# Shaping a minibinder against the toxin RelE

The target is the addiction module toxin RelE from Vibrio.

Target sequence: MTRKVFLSNFTDWTTPSNSQLVQDLKQYFQQKELPTSIGRDAPLNRPKDALFAGLMHIHIGDFNEVTYQYYRTSDDWIIYASGLYTDSVLLIDVLSPNAHSRAEQMDLMNQYIKLADEFRNKL

Starting binder: MKEIDILPLPGPPLFFLEKEDGGIKVKKLNKKEKEELKKEAEKGIKEKIKKSPEARKRYEENKKRYEGKSEEELQKEVKEFAKRIRPA

Here is the predicted structure of the unmutated complex.
Amino acid sequence: MTRKVFLSNFTDWTTPSNSQLVQDLKQYFQQKELPTSIGRDAPLNRPKDALFAGLMHIHIGDFNEVTYQYYRTSDDWIIYASGLYTDSVLLIDVLSPNAHSRAEQMDLMNQYIKLADEFRNKL
Amino acid sequence: MKEIDILPLPGPPLFFLEKEDGGIKVKKLNKKEKEELKKEAEKGIKEKIKKSPEARKRYEENKKRYEGKSEEELQKEVKEFAKRIRPA
């Protein structure tokens, strides 16, 4: 399966750490593998508009000792949008550190929601 | 599951984004593709909106973004959006 992976302009994806993370996420989305850096993958549901827009978050870290993806939790997240009618994803941002508290910032979340809507609506 | 939680679009999508060398191509959907996606977009929308005032408000706001725009205006918006993203 050839999921299409796109990158936003919210962050510089070309830094060494972000570049490695993009490679891991391509392995995860495109080859259905689970790198040890990739953890829980779940919807964002606060606010409800995030859920409706298809916003997701993936926990990132060093999960060598954690077998089940659901239990791979961290306070460092990738924010991404899932396509509605396509197998495309848009990597939006890296929330690190303090992802849980930063995700409470509604101005930031509204920006993610707007971008996700634009992505999956194709306008 | 995931598809049930995500609100359907208020109307059928008109374009797809495709990767090409060094960029993104906007592909216009033909009449058959639009009709097929229209049917899929309509699934479950009535029940979700009926059960959730938040979902209804969100759907109506999204609907306003499309109303009154020609296909040409929407294509221009999609092309401008595609400039703000890049393939991984």

All structures and binding effects described here come from computational prediction, not from laboratory measurement.

## The first strand and the C-terminal tail

Problem: Step 1 makes the binder mutations D5->L, L7->I, P8->V and K79->E. D5 touches target L51, L7 bonds to target F52 and R120, P8 grazes the target, and K79 has no steady partner. What happens?

Solution: Predicted binding is stronger, and this becomes the parent sequence. The pose shifts: L5 meets target K4 and F6, I7 meets target K122, and V8 touches target Y85 while pairing backbones with K122. The new seating may explain the gain, but no single mutation can be credited.

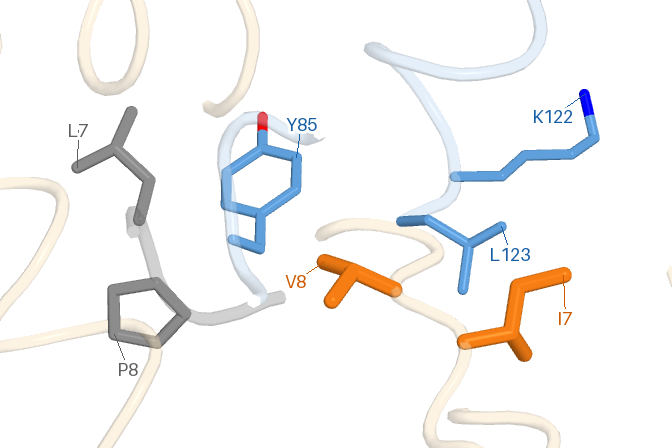
L7->I and P8->V near target Y85 and K122, with old side chains gray, new ones orange and target residues blue. These views use one predicted model apiece and draw its polar contacts as dashes; some don't hold up in repeat predictions, and the text doesn't count them.

Problem: Step 2 combines I7->E, N62->L, E79->R and I85->V. I7 touches target K122, N62 bonds to target N121, E79 is free, and I85 rests against target F6 and L90. How does it fare?

Solution: The calculation strongly disfavors it and finds no reliable pose. Lost nonpolar contact and hydrogen bonding may both contribute.

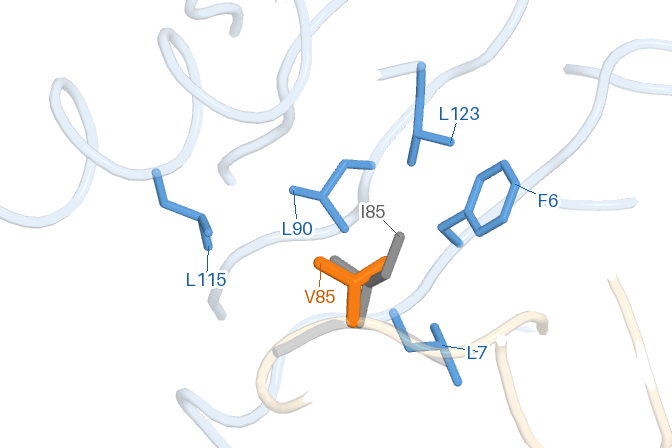
I85->V beside target F6 and L90.

Problem: Binder A88 pairs backbones with target V5 and touches target L7. What does A88->L do?

Solution: The variant is predicted to bind more weakly. Leucine additionally reaches target V22 and K26, so contacts alone do not explain the loss.

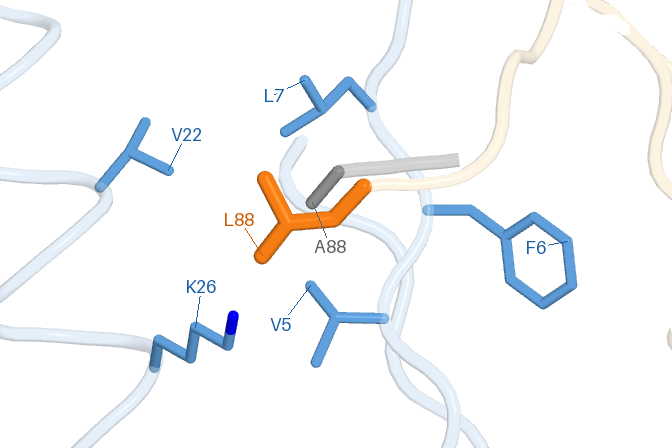
A88->L among target V5, L7, V22 and K26.

Problem: Binder V8 lies against target Y85 and bonds to the target backbone at K122. What about V8->N?

Solution: Predicted binding is weaker. Both contacts survive, but a polar amide probably suits the aromatic ring less well than valine does.

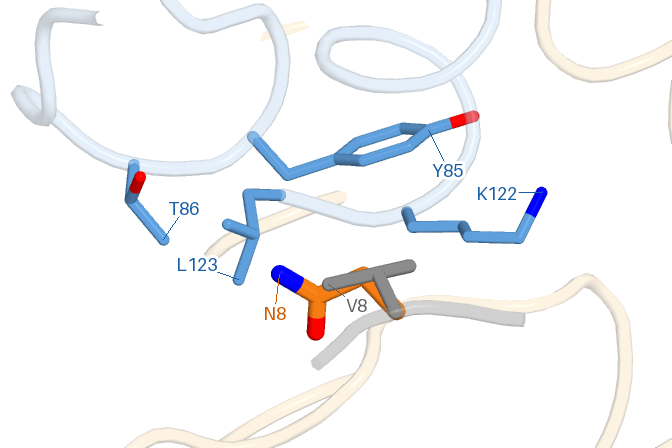
V8->N beside target Y85 and K122.

## The second helix and target D117

Problem: Binder R58 forms a salt bridge with target D117, bonds to target F52 and N121, touches target L84, and sits near the target's positive R120. How does R58->Q compare?

Solution: Predicted binding is about the same, and the parent sequence stays. Glutamine touches target F52 and L84 and hydrogen-bonds to D117. Relief from charge repulsion may offset the lost salt bridge.

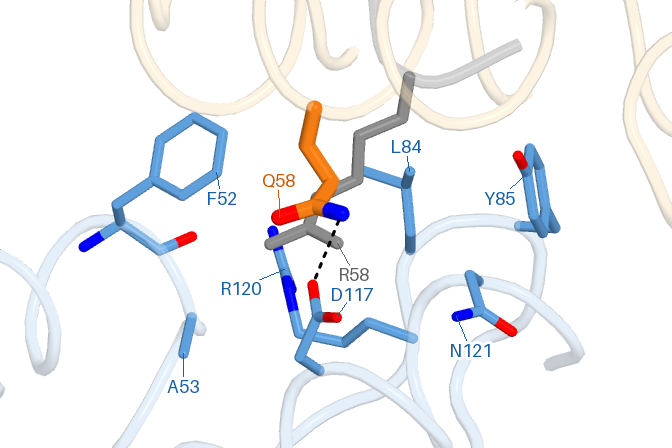
R58->Q near target F52, L84 and D117.

Problem: Step 6 replaces the same arginine, the partner of target D117, through R58->E. What does reversing the charge do?

Solution: It is disfavored by the calculation. Glutamate gains a salt bridge with target R120, but the bonds from this position to target D117, F52 and N121 disappear. An acid may sit poorly near D117.

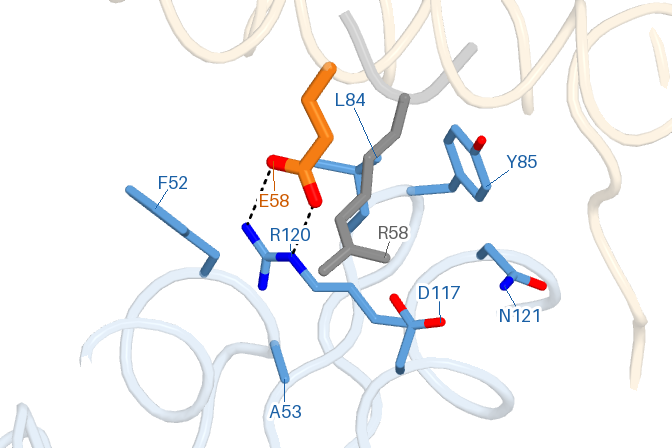
R58->E near target D117 and R120.

## Contacts across the tail, strand and helices

Problem: Binder R86 lies along target L7, pairing with its backbone, and bonds to target S8 and N9. What follows from R86->H?

Solution: Weaker binding is predicted. Histidine keeps the backbone pairing and a bond to target N9, but loses the S8 bond and the packing against L7, perhaps because it is shorter.

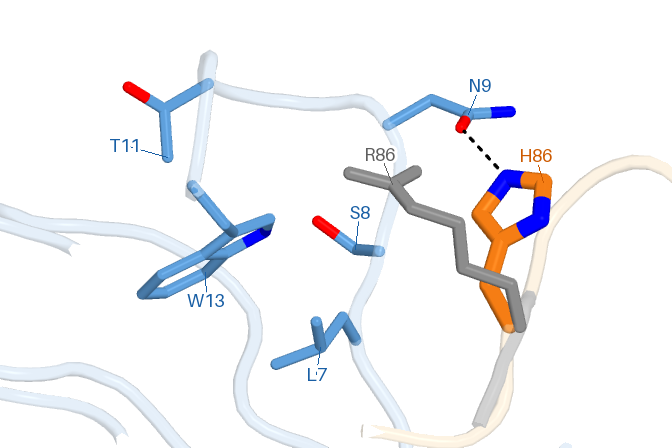
R86->H beside target L7, S8 and N9.

Problem: Binder I6 only brushes target T86, K122 and L123. What is the effect of I6->D?

Solution: Predicted binding is far weaker, with no dependable placement. Such light contacts hardly explain this, though a charge may disrupt the strand's nonpolar face.

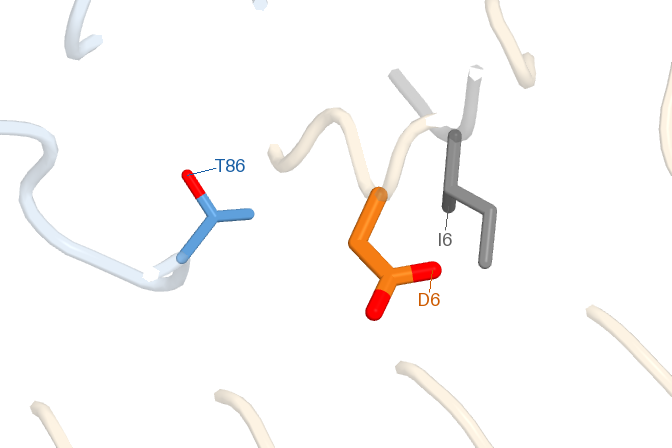
I6->D near target T86.

Problem: Step 9 joins V8->S, R58->E, N62->T and E77->D. The old residues contact target Y85, D117, N121 and K122, respectively. What results?

Solution: The calculation disfavors the set. Binder S8 loses the backbone bond to target K122, and E58 switches to target R120. Binder T62 keeps the old contacts, while D77 retains only its salt bridge. R58->E, already disfavored alone, plausibly contributes.

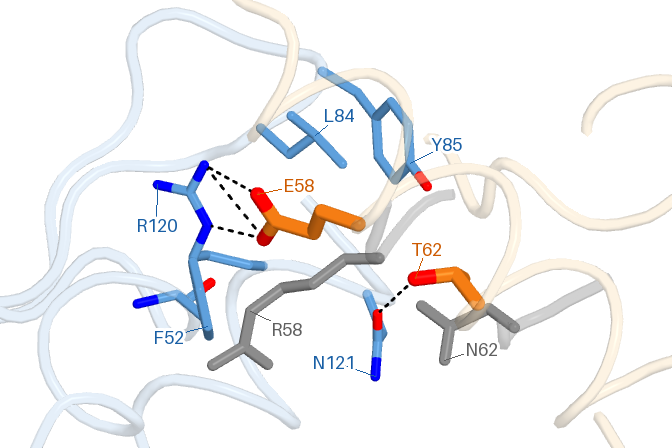
R58->E and N62->T near target R120 and N121.

Problem: Step 10 returns to binder A88, which touches target V5 and L7. How does A88->M fare?

Solution: Predicted binding is essentially unchanged, so alanine stays. Like leucine, methionine reaches target V22 and K26, but its flexible, unbranched chain may fit more easily.

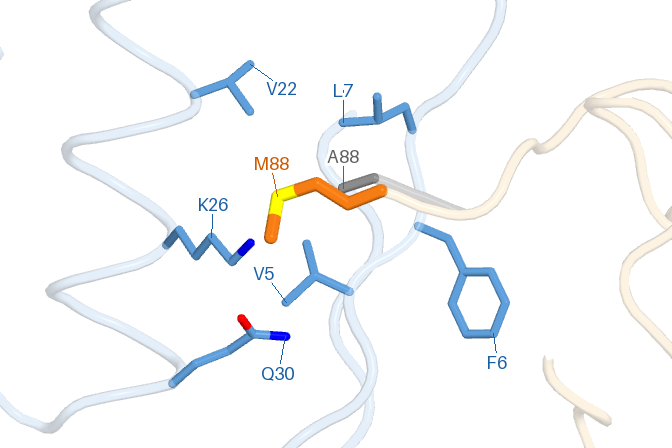
A88->M among target V5, L7, V22 and K26.

Problem: Step 11 makes I4->M, L5->N, K48->P and Y59->F. I4 lacks a steady partner, L5 touches target K4 and F6, K48 pairs with target D87, and both K48 and Y59 touch target Y85. What happens?

Solution: The variant is predicted to bind much more weakly, and its pose is uncertain. Proline may break the first helix, and asparagine removes nonpolar surface, but their effects cannot be separated.

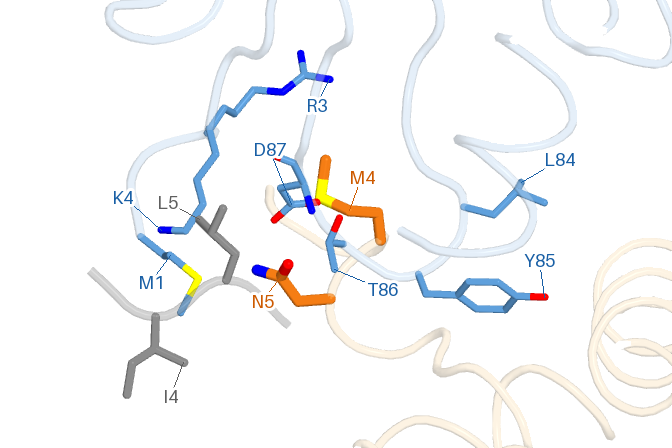
L5->N and I4->M, overlaid on the parent's pose near target K4 and T86.

Problem: Binder F81 nestles among target E118, F119, K122 and L123. What does F81->Q do?

Solution: It is heavily disfavored by the calculation, and no convincing complex emerges. The ring probably anchors the third helix through nonpolar contact that glutamine cannot supply.

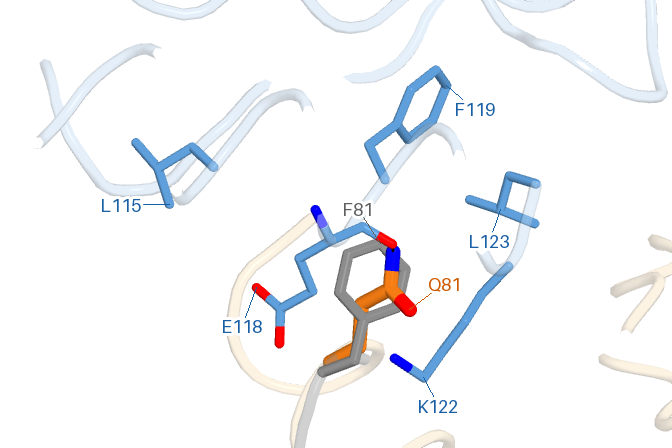
F81->Q among target E118, F119, K122 and L123.

Problem: Binder R84 forms a salt bridge with target E118. How does R84->D compare?

Solution: The calculation sees little difference, and the parent sequence is kept. Aspartate only skims the target, suggesting that this salt bridge contributes little.

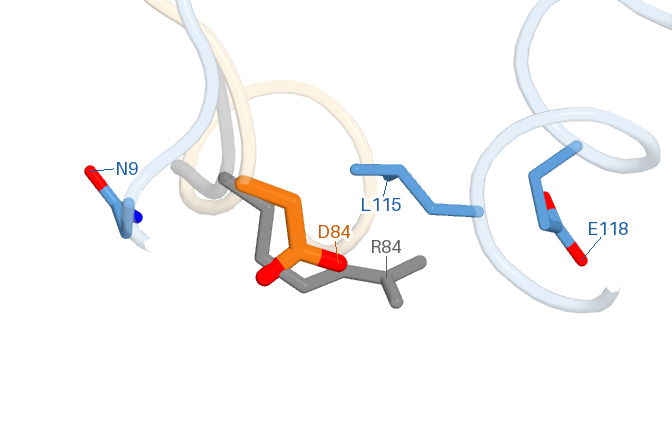
R84->D near target N9, L115 and E118.

Problem: Step 14 combines I7->D, K83->M, R86->K and A88->Y. I7 touches target K122, while the others bond through their backbones to target N9, L7 and V5, respectively. What results?

Solution: Predicted binding is far weaker, without a trustworthy pose. As in step 2, binder position 7 turns acidic, but neither step isolates that change. The bulky tyrosine could also interfere.

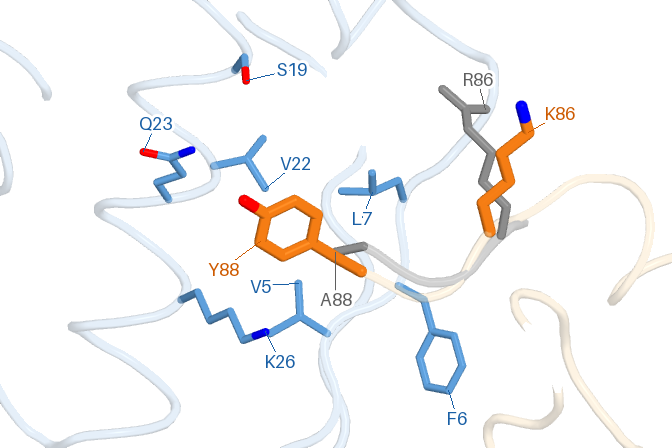
A88->Y and R86->K near target V5, L7 and K26.

## The first strand and its adjoining loop

Problem: Binder P12 sits in a loop without lasting target contact. What does P12->G do?

Solution: It is favored by the calculation and joins the parent sequence. Glycine makes no steady contact either, but binder P10 now touches target Y85 and K122, and binder A55 meets Y85. Binder V8, N62 and E77 lose some packing. A more flexible loop may settle better against the target.

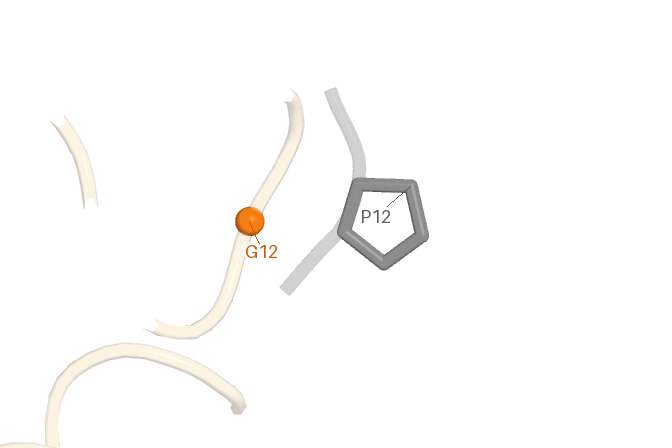
P12->G, with no target residue close enough to draw.

Problem: Binder I4, in the first strand, has no steady target partner. What does I4->L do?

Solution: The variant is predicted to bind more tightly and becomes the parent sequence. Leucine rests against target K4, perhaps because its different branching improves its reach, although binder A88 loses a bond to target K26.

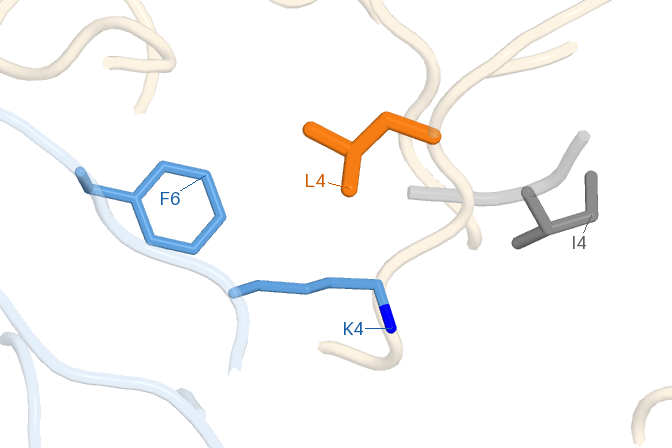
I4->L beside target K4 and F6.

## What RelE wants from a binder

The best design carries I4->L, D5->L, L7->I, P8->V, P12->G and K79->E, and its predicted binding is far stronger than that of the starting binder.

Final binder: MKELLIIVLPGGPLFFLEKEDGGIKVKKLNKKEKEELKKEAEKGIKEKIKKSPEARKRYEENKKRYEGKSEEELQKEVEEFAKRIRPA

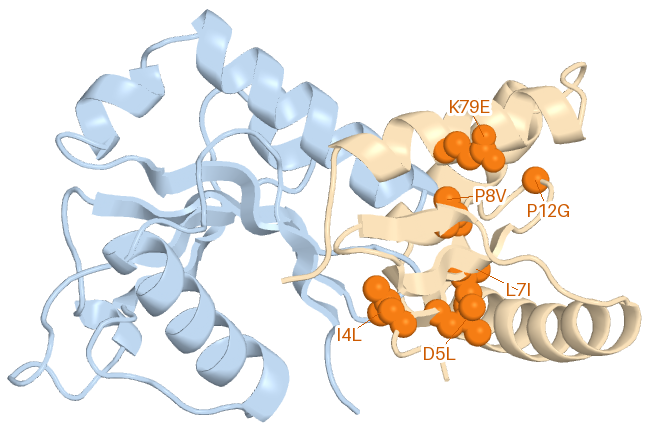
The final complex, with the target pale blue, the binder pale orange and mutated side chains as orange spheres.

The predictions favor nonpolar side chains around target F6, Y85 and the stretch from F119 to L123. On the binder, that means keeping the ring of F81 and the aliphatic L4, I6 and V8, with glycine at loop position 12. In the final complex, binder I6 touches target F6 and L123, binder I85 also meets F6, and binder K48 and Y59 lie against Y85.

In the binder's tail, which pairs backbones with target V5 and L7, they favor arginine over histidine at 86, and alanine or methionine over leucine at 88. Binder position 58 accepts arginine or glutamine, both able to bond to target D117, while the salt bridge at 84 appears dispensable.

The predictions argue against acids at binder positions 6 and 58, and against polar amides in place of V8 or F81.